Varying a nanobody against the Trp operon repressor

The surface this nanobody covers on the bacterial Trp operon repressor is made of helices, a short loop and the tail at the end of the chain. Lysines and glutamates lie there among leucines and an isoleucine, so a binder meets charged and nonpolar groups side by side. None of the designs here has been made or assayed, and every structure and effect on binding is a prediction.

Target sequence: MNIVEHQHEEIKDLCRAFLLLEKEDEVFNFLKDLCSPCELFALSERWQICKALNEGLSYREIHTKLGASLTTIGRVARFLKNEPYQGYTLLLKKINEKKKEPL

Starting nanobody: EVQVVESGGGLVQPGGSLRLSCAASGFTVGDFIFRMGWYRQAPGNQHERVAIIYGIGKASYPDSVKGRFTISRDNAKNTGYLQMNSLKSEDTAVYYCAAEVILNLLKNYWGQGTQVTVSS

Computed backbone of the complex, before any changes:
């Protein structure tokens, strides 16, 4: 087993742990234990940028409204554009599917 | 907690106009209005969406009101508007504002409604 395959299996095990969480408080508590405050903020910031970019807001608008750096906004935009793993797109689609009364 | 409050309803004759306002307040730090919409409900009917304005300012309308209703927003005032022209008796309903904020896209914040009555 090469090092890359071993690292993937440990990361997959962490992913399966997330799948056991059923409520917001459970996810929040696990994230607080798992992450430093800075790590948790960075994750949250990328998610907010993702939603704003998907709606079509400009980099300037996102910087003004969220306080995020242009560098961070650009990184999220690249992942949305290139879709290397499609994780952002998948979750945005799931949100639309779960919303009981779409706006 | 985010709250929205409608105003501007009333009695108007067929062919007339009304402008509804939706004022939002109570935002937490980092939150802001993402999308806004207007819904209406006549007695005995389900809610009907009559307008939505997206974060970029694009608007969408069902055929029943397209060309007669215009949604807009003033982000500086956290206020949305519904301009209703060429009103018909079929437009009589309670009109509700709904807002979606960036920090929870799964939740809509609803106002208490404002009555619009179109009659001679």
């Amino acid at each position: 087993m090469n090092i890359v395959e071993h690292q993937h299996e440990e990361i997959k095990d962490l992913c399966r742990a997330f799948l056991l969480l059923e409520k917001e408080d459970e996810v929040f508590n696990f994230l607080k234990d798992l992450c430093s405050p800075c790590e948790l903020f960075a994750l949250s910031e990328r998610w907010q940028i993702c939603k704003a970019l998907n709606e079509g807001l400009s980099y300037r608008e996102i910087h003004t409204k969220l306080g995020a750096s242009l560098t961070t906004i650009g990184r999220v935009a690249r992942f949305l554009k290139n879709e290397p793993y499609q994780g952002y797109t998948l979750l945005l689609k799931k949100i639309n599917e779960k919303k009981k009364e779409p706006l | 907690e985010v709250q929205v409050v409608e105003s501007g309803g009333g009695l108007v004759q067929p062919g007339g106009s009304l402008r509804l306002s939706c004022a939002a307040s109570g935002f937490t730090v980092g939150d802001f209005i993402f999308r806004m919409g207007w819904y209406r409900q006549a007695p005995g009917n389900q809610h009907e969406r009559v307008a939505i304005i997206y974060g970029i300012g694009k608007a969408s309308y069902p055929d029943s009101v397209k060309g007669r209703f215009t949604i807009s927003r003033d982000n500086a005032k956290n206020t949305g508007y519904l301009q209703m022209n060429s009103l018909k008796s079929e437009d009589t309903a309670v009109y509700y504002c709904a807002a979606e904020v960036i920090l929870n896209l799964l939740k809509n914040y609803w106002g208490q409604g404002t009555q619009v009555t179109v009659s001679s």

Residues are numbered sequentially along each chain, without an antibody numbering scheme. In the starting model, the binder's first two recognition loops, CDR1 and CDR2, gather around target E55, while CDR3 reaches from target Q48 and K51 to I95, K99 and the tail. Every substitution is in the binder, and each mutant is built from and compared with the incumbent, the best design so far.

The first mutant combines F34->L in CDR1 with L103->V in CDR3, and it underperforms the start by a wide margin in silico. In the incumbent, binder F34 rests against target K51 and E55, and binder L103 against target Q48. Both replacements are smaller hydrophobic residues, but the mutant cannot be placed reliably on the target, so neither can be singled out.

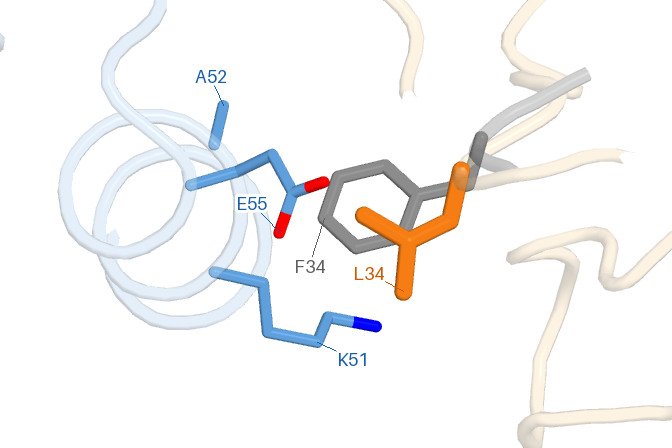
F34->L overlaid on the incumbent's pose, with the old side chain in gray, the new one in orange and target K51, A52 and E55 in blue. Dashes in these pictures mark polar contacts in a single prediction; some don't hold up in repeat predictions, and the text doesn't count them.

Pairing F34->L with L105->P in CDR3 is computed to be strongly unfavorable. Binder L105 lies against target K51, and its backbone hydrogen-bonds to target K99. Proline restricts the backbone and could distort this stretch of the loop, though no dependable model of the complex emerges to check that.

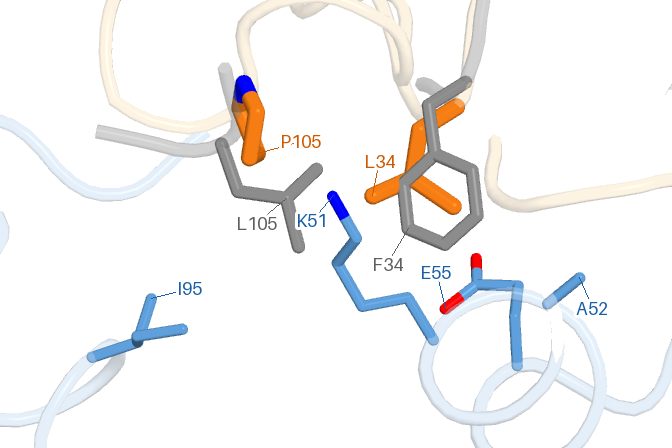
F34->L and L105->P on the incumbent's pose, near target K51, A52, E55 and I95.

With G55->A in CDR2 and L105->V in CDR3, the nanobody greatly underperforms in silico. Both original residues make backbone hydrogen bonds, binder G55 to target E55 and binder L105 to target K99. Valine is shorter than leucine and might reach target K51 less well, but the mutant's position is uncertain and the two effects cannot be separated.

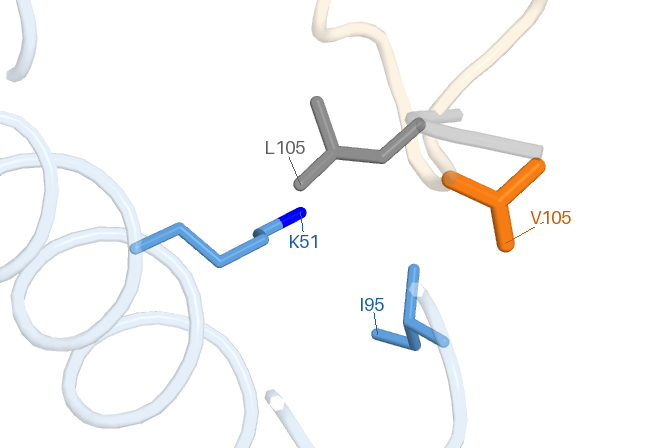
L105->V on the incumbent's pose, beside target K51 and I95.

The CDR3 substitutions E100->A and N108->D are together computed to be highly unfavorable. Both positions engage target K99, binder E100 through a salt bridge and binder N108 through a hydrogen bond. Alanine cannot form that bridge, and aspartate would bring a negative charge near target E101. Either could explain why no convincing complex is predicted.

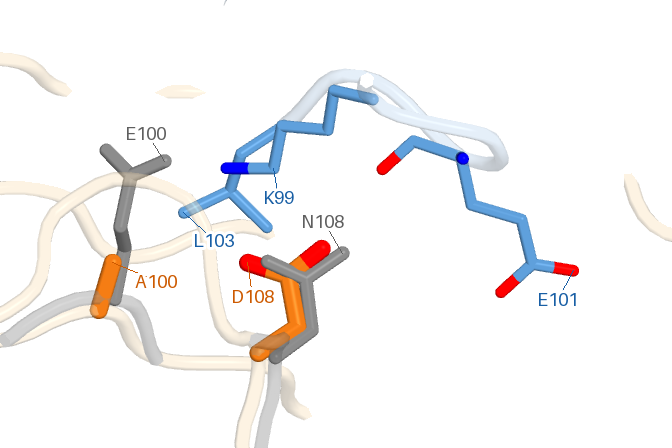
E100->A and N108->D on the incumbent's pose, with target K99, E101 and L103.

Next come Y54->R and G55->A, neighbors in CDR2, and this mutant underperforms badly in silico. The incumbent uses both positions to hold target E55, one with its ring and the other with its backbone. Arginine could in principle pair with that glutamate, but the prediction settles on no clear arrangement, leaving the cause open.

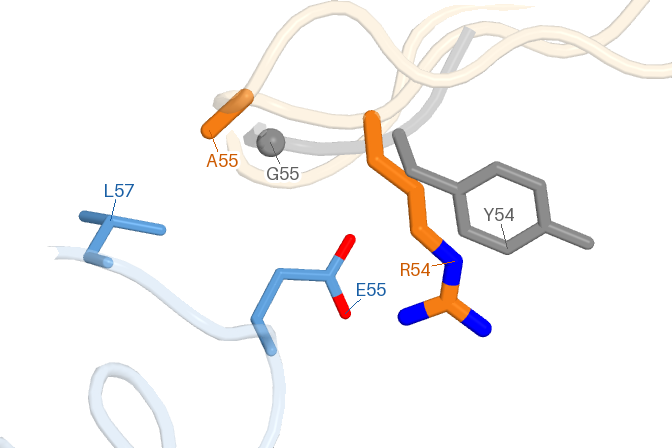
Y54->R and G55->A on the incumbent's pose, next to target E55 and L57.

On its own, F34->L outperforms the start in silico and is carried forward. The leucine keeps the contact with target E55 and gives up target K51. Nearby, binder F32 gains target L57, and binder R35 now touches target L103 and hydrogen-bonds to its backbone. Binder I56 lets go of target L57, and binder N108 loses its bond to target K99. The smaller side chain may let CDR1 settle more favorably. The result also suggests that the first two mutants suffered from their CDR3 substitutions, alone or in combination with this one.

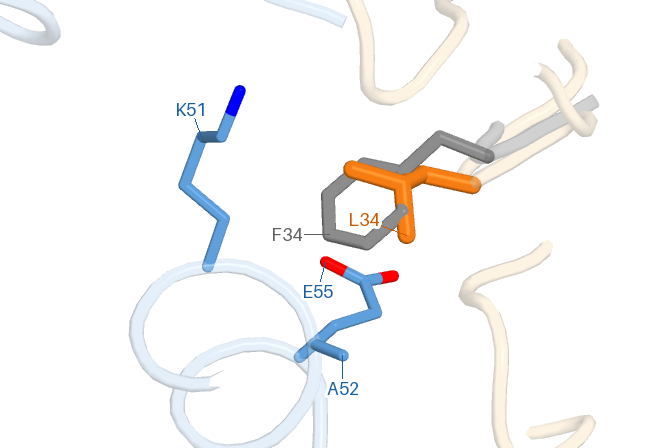
F34->L beside target K51, A52 and E55.

The single substitution R35->V in CDR1 is computed to be very unfavorable. Binder R35 links two parts of the site, forming a salt bridge with target E55 while holding target L103 at the end of the tail. Valine has neither the charge nor the reach for this, which probably explains why the mutant finds no reliable position.

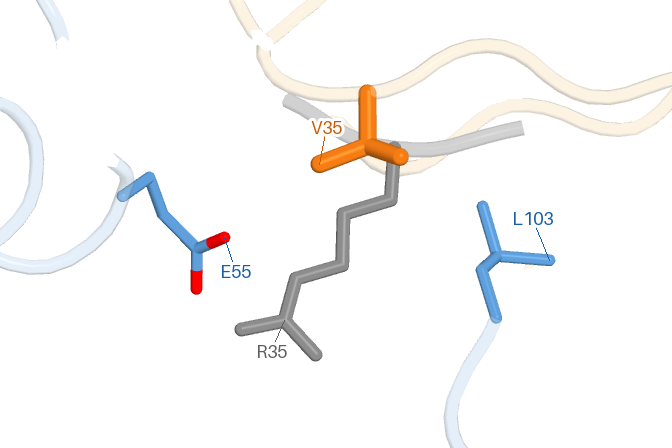
R35->V with target E55 and L103.

A mutant carrying R35->H and, in CDR3, I102->Q underperforms heavily in silico. Histidine is shorter than arginine and mostly neutral, so it is probably a poor partner for target E55. Glutamine puts a polar group where binder I102 leans on target Q48 and K51. Without a trustworthy complex, the share of each is unknown.

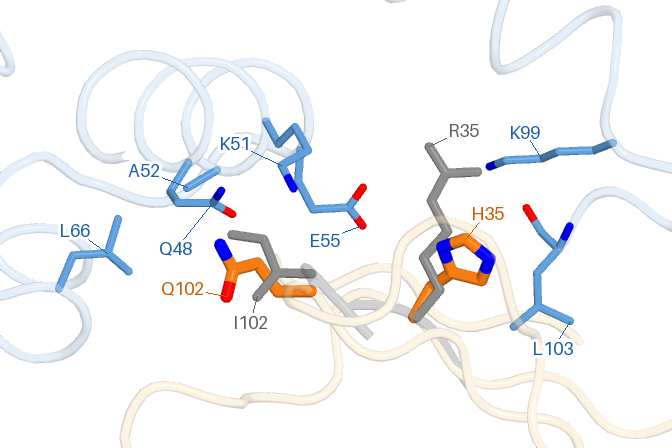
R35->H and I102->Q on the incumbent's pose, among target residues including Q48, K51, E55 and L103.

Together, D31->N in CDR1 and V101->L in CDR3 are computed to be favorable, and both join the incumbent. Neither position touches the target consistently, before or after. Elsewhere, binder A98 now meets target L103 and binder L106 meets target K99, while binder E100 comes near the like charge of target E55. Removing a charge and enlarging a hydrophobic side chain may adjust the loops indirectly, but the contacts give no clear explanation.

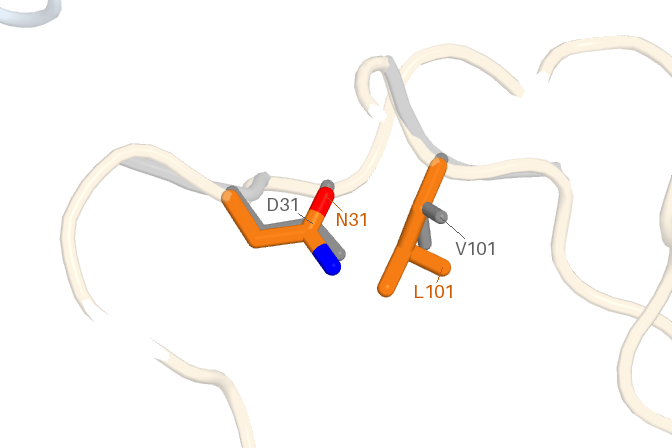
D31->N and V101->L, with no target residue close enough to be drawn.

E100->I in CDR3 underperforms the new incumbent by a large margin in silico. Isoleucine would relieve any repulsion from target E55, but it also removes the salt bridge to target K99, and the binder can no longer be placed with confidence. Along with the earlier mutant containing alanine here, this suggests that the bridge is worth more than the nearby like charge costs.

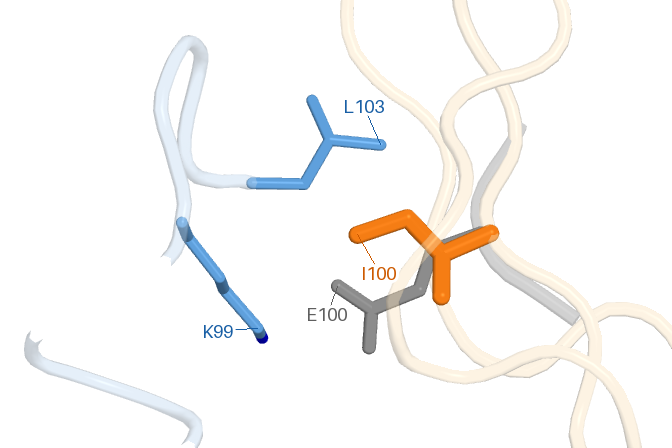
E100->I on the incumbent's pose, near target K99 and L103.

Two conservative substitutions, R35->K and L103->I, are computed to be strongly unfavorable as a pair. Lysine keeps the salt bridge with target E55 but loses the hydrogen bond to the backbone of target L103, and the bond from binder G55 to target E55 also disappears. Binder position 103 only grazes target Q48 and K51 with either side chain. The contacts therefore point toward position 35, where arginine's branched tip can serve more partners than lysine's single amine, although the pair does not isolate it.

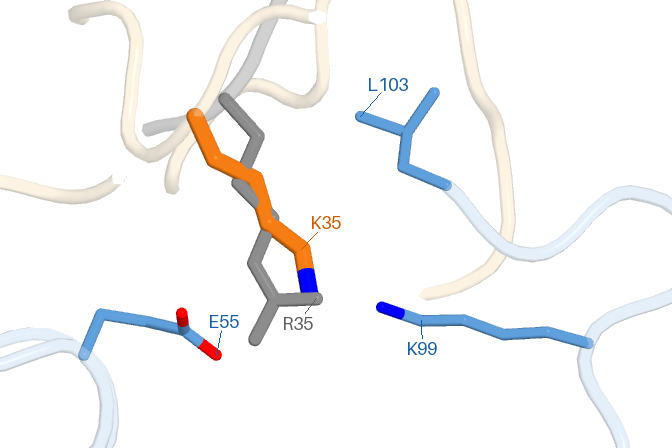
R35->K among target E55, K99 and L103.

Combining the reversion L34->F with L106->W in CDR3 gives a mutant that falls far short of the incumbent in silico. Binder L106 fits against target I95, K98 and K99, where tryptophan may be too bulky. The mutant has no well-defined placement, whereas the starting design had one with F34, so tryptophan is the likelier source of most of the loss.

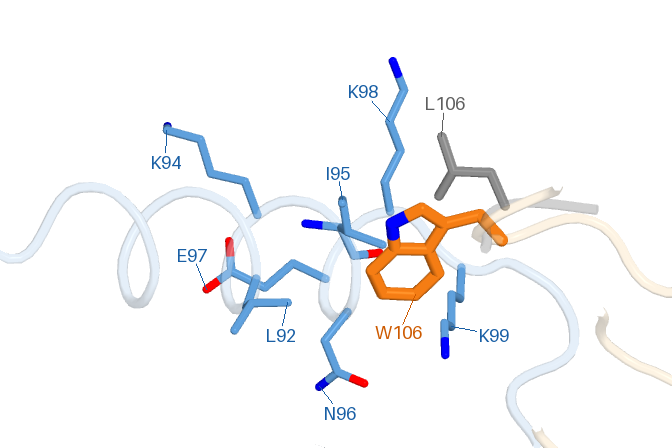
L106->W on the incumbent's pose, against target residues including I95, K98 and K99.

The CDR2 pair Y54->R and G55->V outperforms the incumbent in silico and replaces it. Binder Y54 had only brushed target E55 in the previous design, whereas arginine lies against it, forms a salt bridge and hydrogen-bonds to its backbone. Valine trades the glycine's backbone bond to target E55 for nonpolar contact with target L57. Binder I56 also regains that leucine, and binder L105 and N108 recover their hydrogen bonds to target K99.

The same arginine fared poorly when paired with alanine at position 55. Valine may supply packing that alanine cannot, but the rest of the binder has changed since then too, so the credit belongs to this pair in this background.

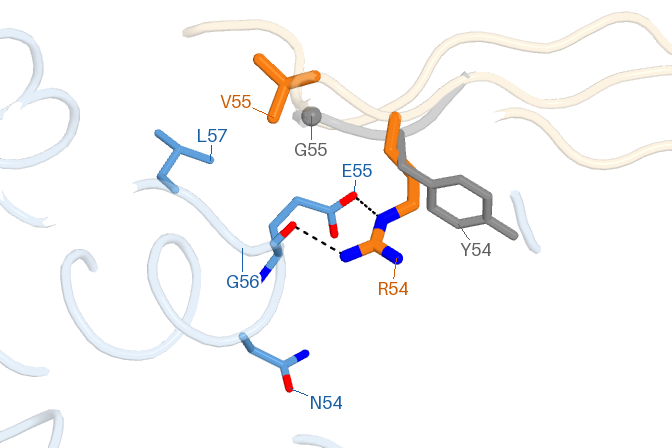
Y54->R and G55->V beside target N54, E55, G56 and L57.

At the base of CDR3, A98->R is computed to be highly unfavorable. The small methyl group of binder A98 touches target L103. A long, positive side chain could crowd the tail or repel target K99, though the mutant's placement is too uncertain to show either.

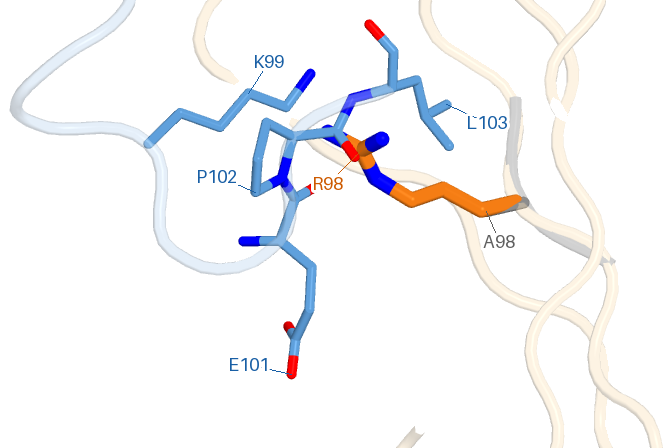
A98->R on the incumbent's pose, with target K99, E101, P102 and L103.

The mutant with L106->D and N108->I in CDR3 underperforms severely in silico. Aspartate gains a salt bridge to target K98 but gives up leucine's packing against target I95 and K98. Isoleucine touches target K99 and P102 but cannot make asparagine's hydrogen bonds to target K99 and the backbone of target E101. Binder W110 also loses target E101, while binder E100 gains contacts with target K99 and L103. The new interactions apparently do not repay the loss of well-matched ones.

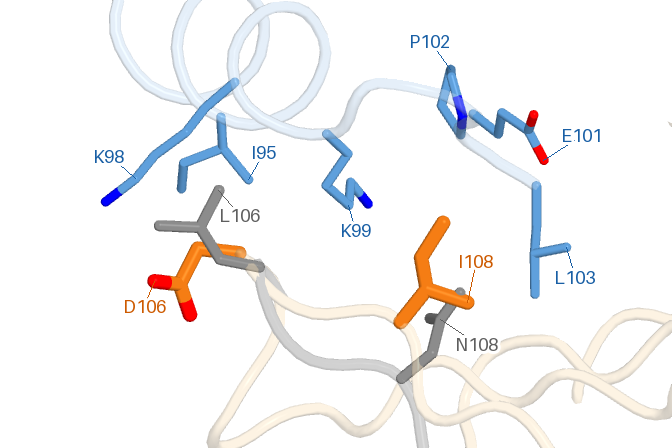
L106->D and N108->I along target I95, K98, K99, E101, P102 and L103.

Introducing F32->Y in CDR1 along with L105->F in CDR3 is computed to be very unfavorable. Tyrosine keeps the contacts with target L57 and K65, and the new phenylalanine adds target W47 to K51 and I95. However, binder L106 loses target K98, and binder N108 loses its hydrogen bond to target K99. The larger ring at position 105 may gain its contact by displacing the rest of CDR3.

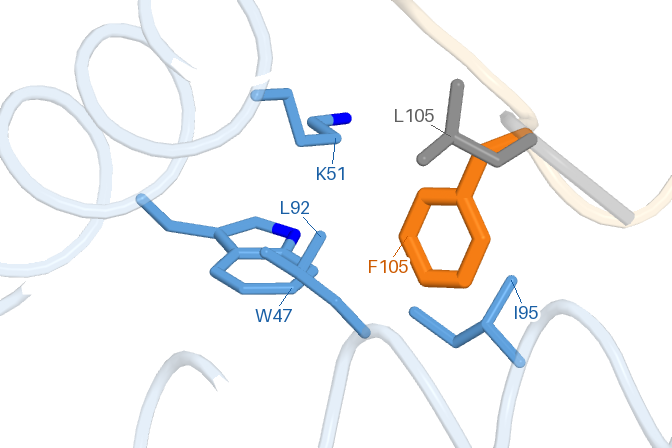
L105->F near target W47, K51, L92 and I95.

With I56->D in CDR2 and I102->P in CDR3, the design underperforms by a wide margin in silico. Aspartate still touches target G56 but loses target L57, and proline keeps the backbone hydrogen bond to target K51 while no longer packing against it. Binder R54 also loses its salt bridge with target E55, perhaps because the new acid competes for the arginine. Both substitutions shed nonpolar contact, so either may contribute.

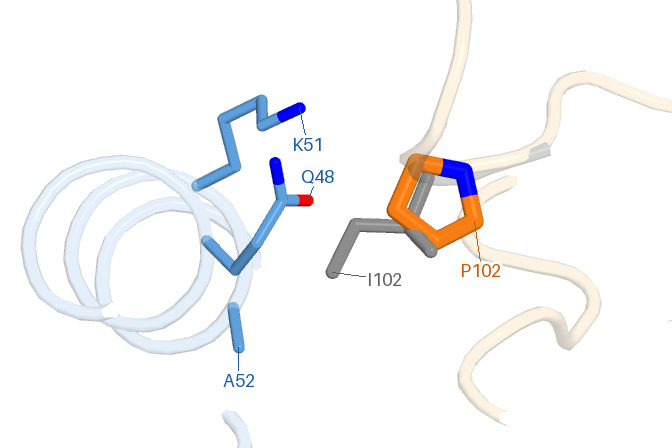
I102->P beside target Q48, K51 and A52.

Taken alone, F32->Y is computed to be unfavorable. Binder F32 lies against target L57 and K65, and here tyrosine retains only K65. The added hydroxyl may suit this largely nonpolar contact less well, although tyrosine did reach target L57 in the earlier double mutant. That mutant lost more ground, which suggests that L105->F carried a cost of its own.

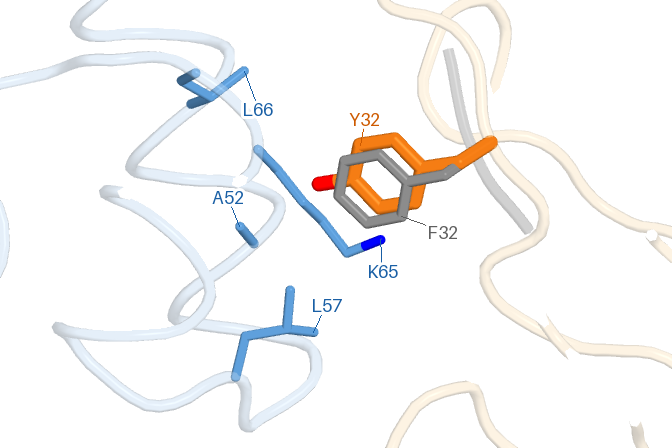
F32->Y with target A52, L57, K65 and L66.

The best design overall carries D31->N, F34->L, Y54->R, G55->V and V101->L. It far outperforms the start in silico, and its interface is predicted with confidence.

Final sequence: EVQVVESGGGLVQPGGSLRLSCAASGFTVGNFILRMGWYRQAPGNQHERVAIIRVIGKASYPDSVKGRFTISRDNAKNTGYLQMNSLKSEDTAVYYCAAELILNLLKNYWGQGTQVTVSS

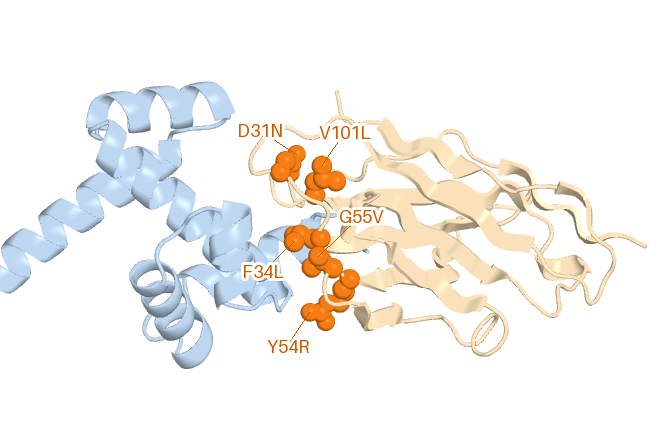
The whole final complex, with the target in pale blue, the binder in pale orange and the side chains that differ from the start as orange spheres.

Against this target, the predictions favor a binder that meets target E55 and K99 with opposite charges and hydrogen bonds. Target E55 is held by arginines at binder positions 35 and 54, the first also securing the end of the tail and the second favored in company with valine at 55. Target K99 is held by glutamate at binder position 100 and asparagine at 108. The binder's framework supports the tail, with Y39 and R49 bonding to the backbone of target P102, and H47 and W110 meeting target E101.

Around these polar anchors, the predictions favor nonpolar side chains of fitting size. Binder F32, V55 and I56 cover target L57, binder I102, L105 and L106 span target K51, I95 and K98, and leucine is preferred to phenylalanine at binder position 34. They argue against shortening binder R35, removing the charge of binder E100, putting arginine in place of binder A98 or adding a hydroxyl to binder F32. On the weaker evidence of paired substitutions, they also discourage acids at binder positions 56 and 106, and prolines or large rings at the nonpolar contacts of CDR3.